Reading a helical minibinder against an XRE family regulator

A tyrosine, offering both an aromatic ring and a hydroxyl, sits on a helix near the end of an XRE family transcriptional regulator from Lachnospiraceae. It marks the site addressed here by a 71-residue minibinder.

Target sequence: MRKKSTDELLKLIQQENKLESFLQANADEFEHTTLCAELNRLLIEHSKTKADIVRFSLLDKTYTYQIFDGSRPNPSRNKLLAICLAMNATLDETQRILRLGHYQPLYPRNIRDSVIIYSITHHTSVMDTNQILYDMGKELLG

Starting binder: SEELLEELVREIRRILEEGVEDFRSKVLKALESGKPVDEADVGEIGMDVKMLVVARIRRAVREYLERVRAQ

Structure prediction before any mutation:
């Protein structure tokens, strides 16, 4: 059975009179994965190696491997965005990664985020994305 | 022109000097945090500094080439 959309689930919980019944009836709708687990799943999904991520994210090799092995569980938002670009992650996958990392989603009314959304959608490299951000006086990815 | 190239060289020197200072500042901040700082931490700081330096150099070179073409 297909999972409910976020809007559908939000409406259901707002209308629910018995929380325990709602949680049990909708158990499959809730997030159970961690940031580290999801990043490793994306490697498989996109047929990427950790070496590919190092190469295309322009992050330090050892630091990157430590993100994927779990010894660095809280990488910055900018590092996660660089990894998502290197992964060729979709926008939805990128937003999920940001949520699992407890970061604000990419918001299209924010001009820096709009550039990043464009880069994800059009597969712009981290290097070229950072040139655009720099030219706009914005903080870089990585 | 030779003047434009010398101007570019001076800008590149400035960018590199500022990069060295940025590196020092970031390493000091990491050391002051009280957490252990290992080779990977310093390596990632180096990559952060490098990324900004490269972006600055690329813009400086682009502006130089545009000025050369305008002559």

That tyrosine is Y134. Residues named this way belong to the target, while binder residues go by position. Every mutation falls in the binder's second helix. All structures and outcomes are computed predictions, not laboratory measurements.

The first design makes four mutations: A to R at position 40, against T62; E to P at 44, which bonds with K79 and the D60 backbone; M to R at 47, against D60; and R to T at 58, paired with D128. With these applied, predicted binding is greatly reduced. No reliable pose emerges. Proline may disturb the helix, but its share cannot be separated.

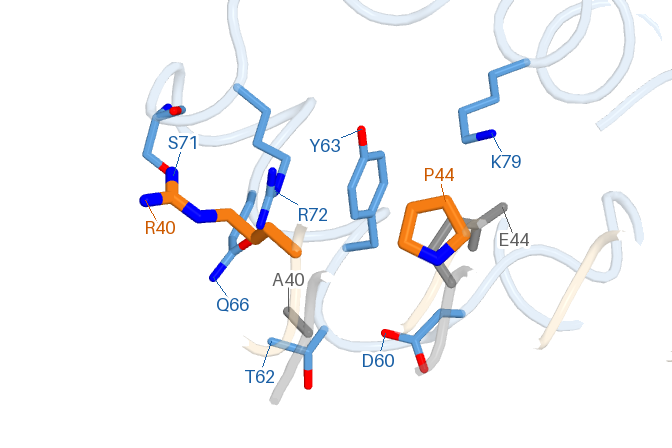
E to P at 44 and A to R at 40, overlaid on the earlier pose near D60, T62 and K79, with old side chains gray, new ones orange and target residues blue. Throughout, dashed lines are the polar contacts of just the one model drawn; some don't hold up in repeat predictions, and the text doesn't count them.

The next design combines A to F at position 40 and M to R at 47, against T62 and D60 respectively, with A to Y at 55 and R to W at 59, both against Y134. If these are introduced, modelled binding weakens sharply. The binder's placement becomes uncertain, perhaps through crowding.

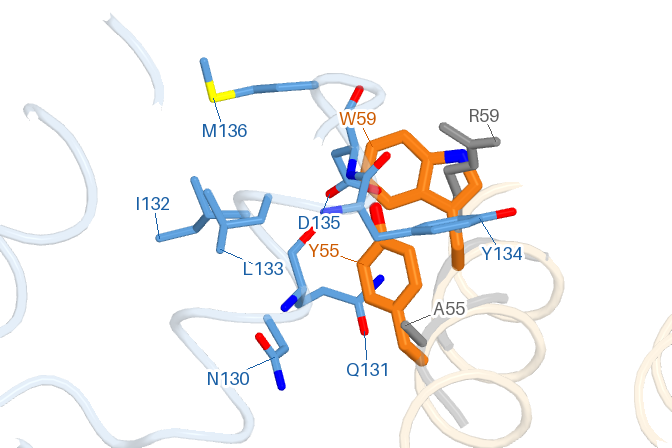
A to Y at 55 and R to W at 59, overlaid on the earlier pose near Q131 and Y134.

R to K at position 59 replaces an arginine that hydrogen-bonds to Y134 and pairs with D135. It is expected to leave binding about as is. Lysine keeps only the packing against Y134, so both polar links seem dispensable.

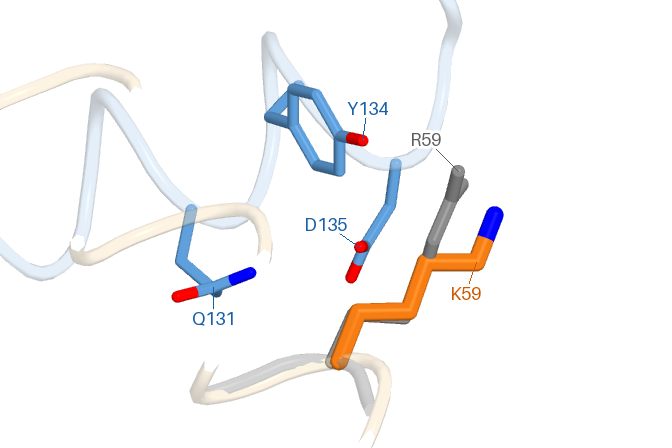
R to K at 59, beside Y134 and D135.

A to N at position 55 enlarges a residue lying against Y134, and R to K at 62 alters a partner of D135. Swap these in and the predicted binding ends up much weaker, with no dependable pose. Asparagine may fit poorly, or lysine may fall short.

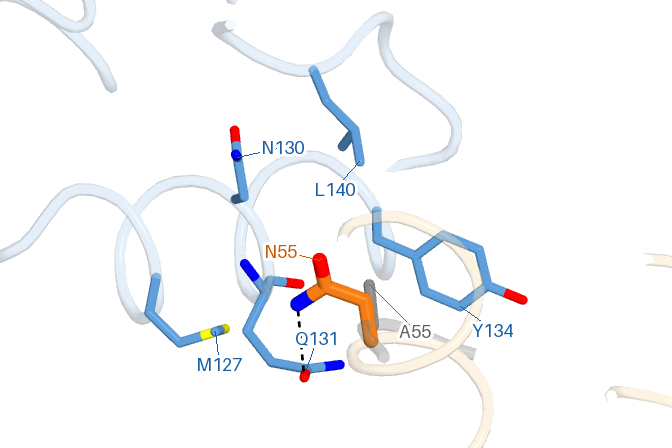
A to N at 55, beside Q131 and Y134.

L to E at position 52 replaces a contact with Y134 and L140, and R to M at 58 one with M127, D128 and Q131. Computed binding, given these mutations, drops. Both new side chains merely graze the target, and position 59 loses its salt bridge to D135. Lost packing and charge pairing probably contribute.

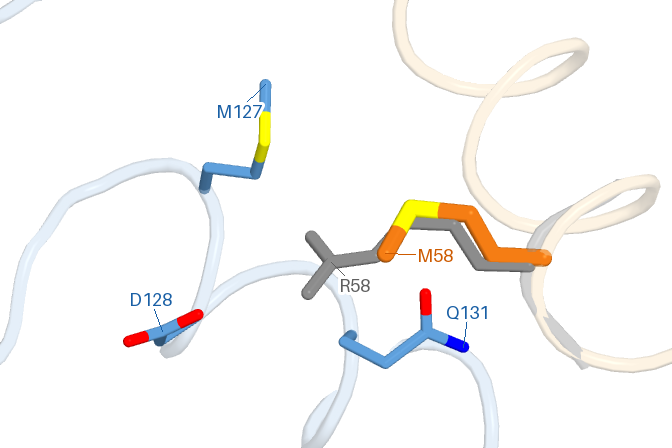
R to M at 58, beside M127, D128 and Q131.

Next come D to N at position 41 and E to D at 44, the partners of R72 and K79, with L to M at 52 and R to D at 56, both against Y134. Together they give a compromised predicted affinity. Position 41 keeps only a hydrogen bond to R72, 44 loses the D60 backbone, and 48 loses K79. Shorter reach at 44 is one plausible cause.

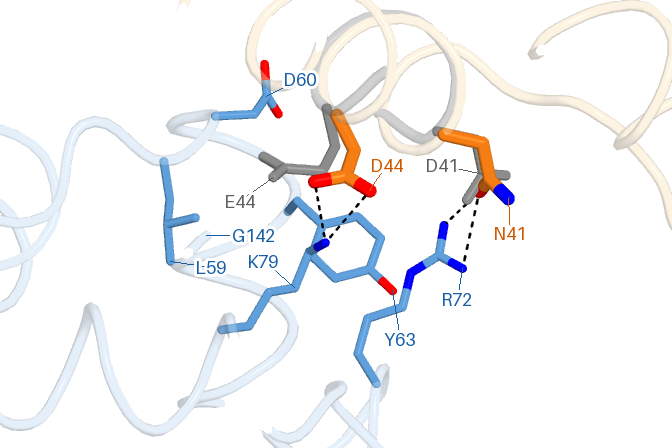
E to D at 44 and D to N at 41, near D60, R72 and K79.

E to I at position 44 changes the residue amid D60, Y63 and K79, while L to V at 52 trims the contact with Y134 and L140. With both applied, modelled binding is severely reduced and the pose is unresolved. Isoleucine's side chain cannot hydrogen-bond, and both beta-branched replacements may destabilize the helix.

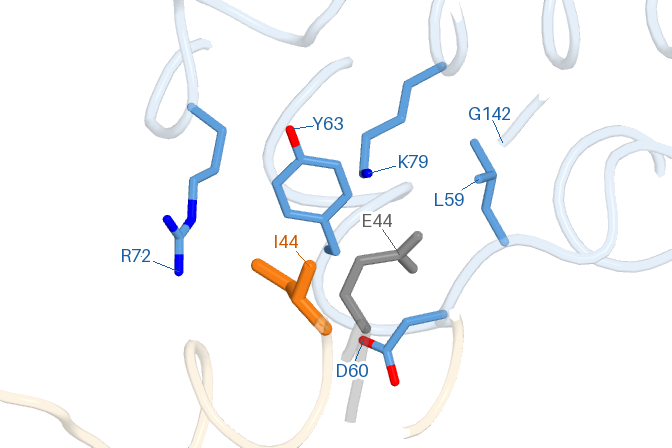
E to I at 44, near D60, Y63 and K79.

M to Y at position 51 replaces a methionine resting on L58 and N130. If it is introduced alone, predicted binding weakens greatly. No clear pose remains, suggesting that a rigid ring cannot fit where the flexible chain does.

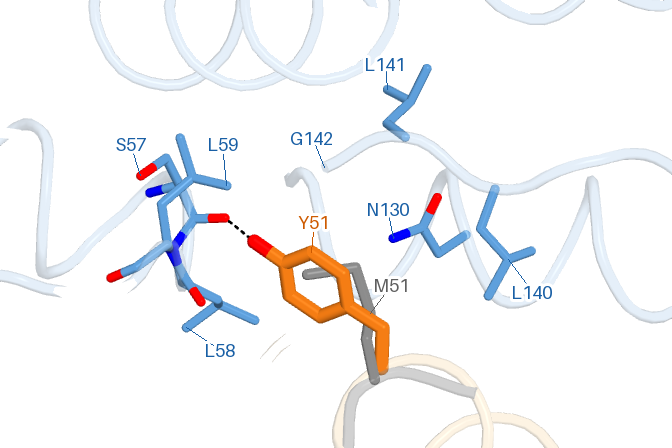
M to Y at 51, beside L58 and N130.

Another design joins A to R at position 40, against T62, and D to R at 48, paired with K79, to A to I at 55 and R to Q at 59, both against Y134. The set is expected to weaken binding. Isoleucine gains contacts, but the arginine at 40 approaches R72, whose salt bridges to positions 38 and 41 vanish. Charge repulsion is a likely contributor.

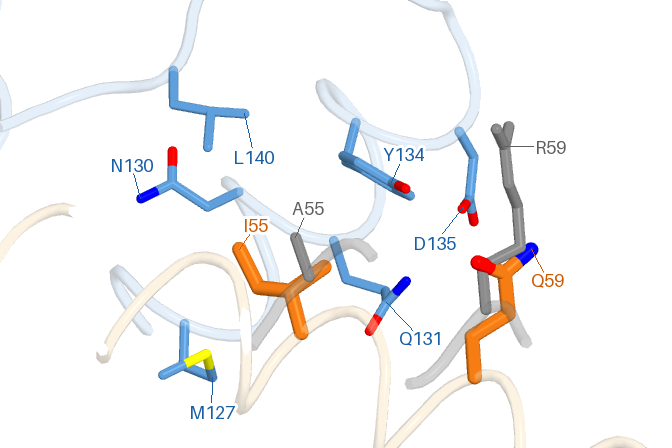
A to I at 55 and R to Q at 59, near Q131, Y134 and D135.

E to Q at position 44 neutralizes a partner of K79. Swap it in and the binder is predicted to behave much like the best design so far, still the starting sequence. Glutamine retains the packing and the bond to the D60 backbone, so reach and hydrogen bonding apparently matter more than charge.

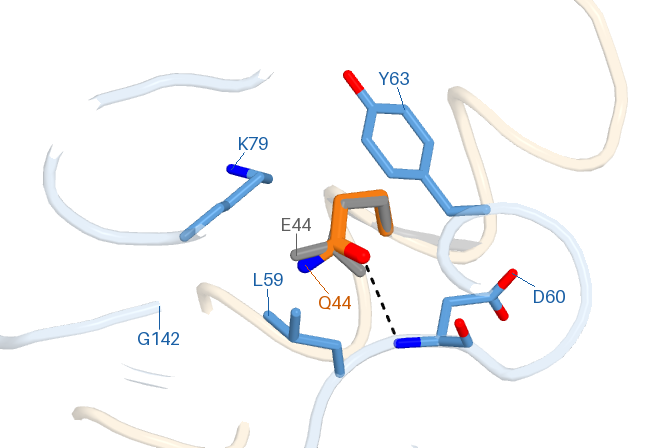
E to Q at 44, near D60, Y63 and K79.

E to Q at position 44, by K79, and R to K at 59, by Y134, now join M to Q at 47, against D60, and E to R at 39, which has no lasting contact. Computed binding, given all four, rises, and this becomes the best design so far. Glutamine at 47 adds a hydrogen bond to the L58 backbone. That may help, though no design isolates it from the mutation at 39.

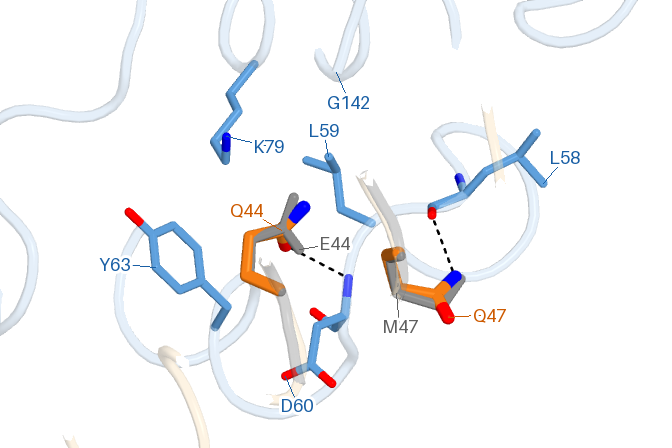
E to Q at 44 and M to Q at 47, near L58, D60 and K79.

On this new background, L to T at position 52 shortens the residue touching Y134 and L140. It gives a predicted affinity that is roughly conserved. Threonine only brushes L140, so leucine's packing appears optional.

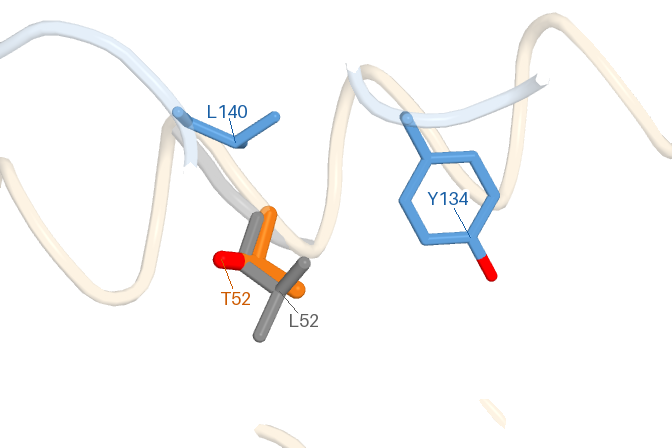
L to T at 52, beside Y134 and L140.

D to H at position 41 replaces a partner of R72, and Q to N at 47 shortens the residue bonded to the L58 backbone. With these applied, expected binding is much reduced. The pose is uncertain, possibly because both polar links fail.

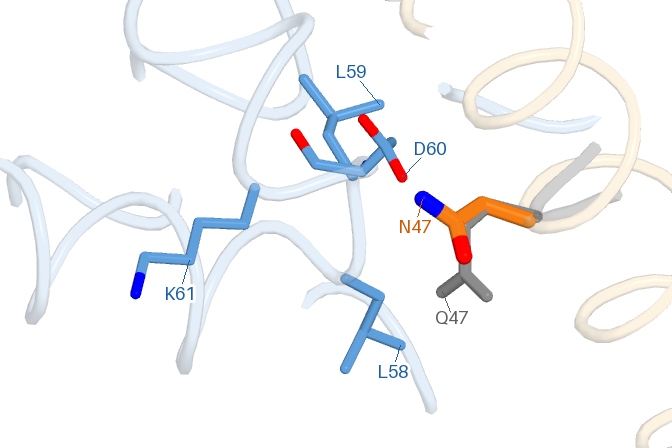
Q to N at 47, overlaid on the earlier pose near L58 and D60.

A to D at position 55 alters the contact with Y134, and R to I at 58 the pairing with D128. If both are introduced, modelled binding weakens steeply, leaving no trustworthy pose. Burying a carboxylate while removing a salt bridge could explain this.

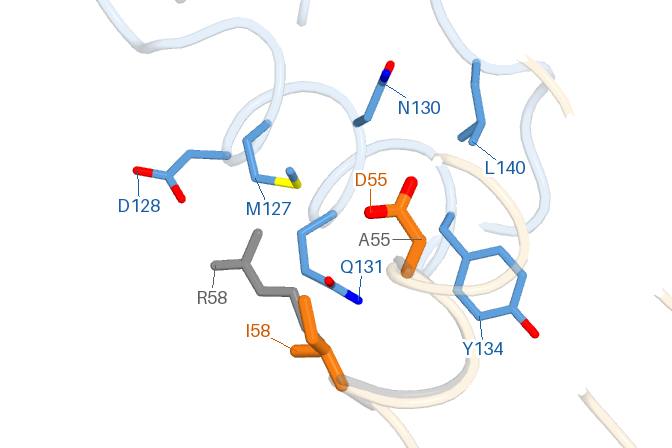
R to I at 58 and A to D at 55, overlaid on the earlier pose near D128 and Y134.

K to F at position 59 exchanges the lysine lying on Y134. It is expected to leave binding essentially unchanged. Phenylalanine rests on the same tyrosine, again suggesting that charge is unnecessary here.

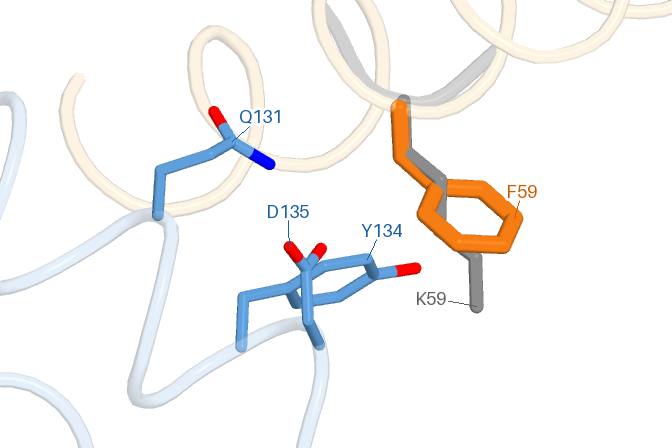
K to F at 59, beside Y134 and D135.

D to N at position 48 neutralizes the remaining acid paired with K79. Swap it in and the design ends up a stronger predicted binder, so the mutation is kept. Asparagine hydrogen-bonds to the backbone of G142, the target's last residue. A neutral donor may suit that chain end better than an acid does.

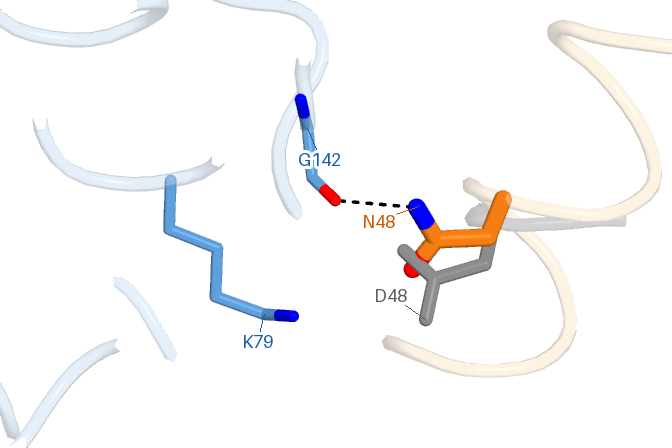
D to N at 48, beside K79 and G142.

L to T at position 52, against Y134 and L140, returns with Y to F at 64, which makes no regular target contact. Predicted binding, given the pair, rises, and both are carried forward. Threonine skims L140 and phenylalanine stays clear of the target, so the contacts do not explain the gain.

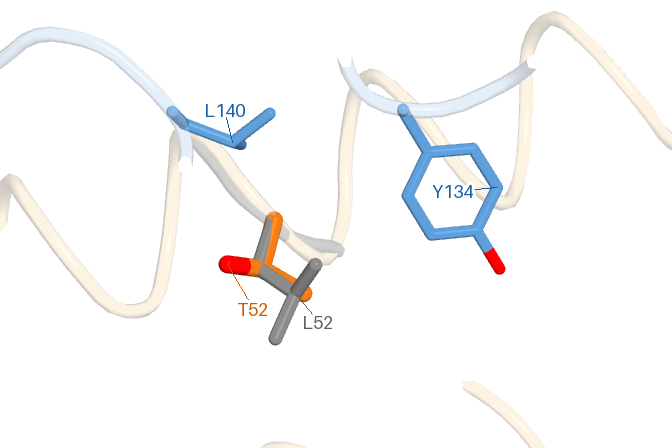
L to T at 52, near Y134 and L140.

Q to K at position 44 replaces the amide bonded to the D60 backbone, and R to S at 58 the arginine spanning M127, D128 and Q131. They give a badly compromised computed affinity and no settled pose. Lysine may repel K79, while serine probably cannot reach D128.

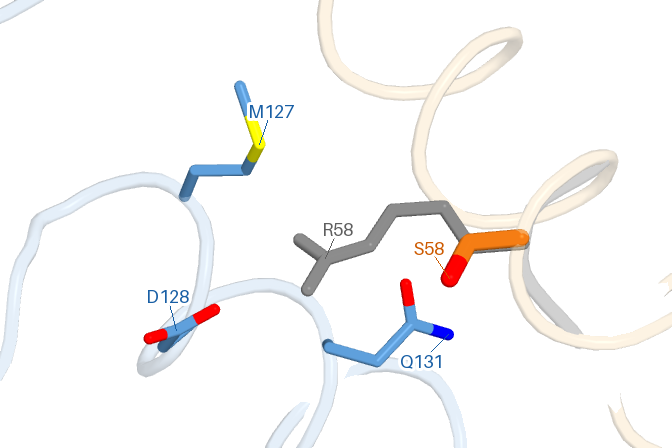
R to S at 58, overlaid on the earlier pose near M127, D128 and Q131.

The best design overall carries E to R at position 39, E to Q at 44, M to Q at 47, D to N at 48, L to T at 52, R to K at 59 and Y to F at 64. It is predicted to bind far better than the start. In its confidently modelled interface, position 39 hydrogen-bonds to T62, and 47 lies against L59 and D60 without its earlier bond to L58.

Final binder: SEELLEELVREIRRILEEGVEDFRSKVLKALESGKPVDRADVGQIGQNVKMTVVARIRKAVREFLERVRAQ

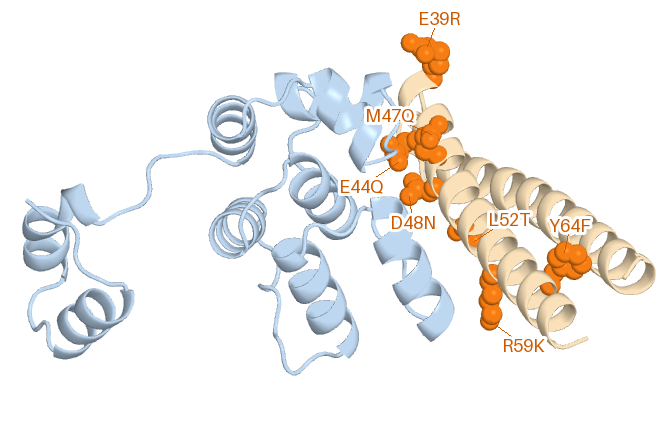
The final complex, with the target pale blue, the binder pale orange and side chains that differ from the start as orange spheres.

The predictions favor a helix with neutral amides at its center: glutamine at 44 to reach the D60 backbone (glutamate also serves), glutamine at 47 along the same loop, and asparagine at 48 facing G142. On either side, the favored design retains aspartates at 38 and 41 for R72, and arginines at 58 and 62 for D128 and D135. It also keeps flexible methionine at 51 against L58 and small alanine at 55 against Y134. Position 59 accepts arginine, lysine or phenylalanine, and 52 accepts leucine or threonine.

The predictions argue directly against tyrosine at 51. With less certainty, because these mutations come in groups, they also discourage proline, isoleucine, aspartate or lysine at 44, larger residues at 55, loss of arginine at 58, and positive charge at 40 beside the target's R72.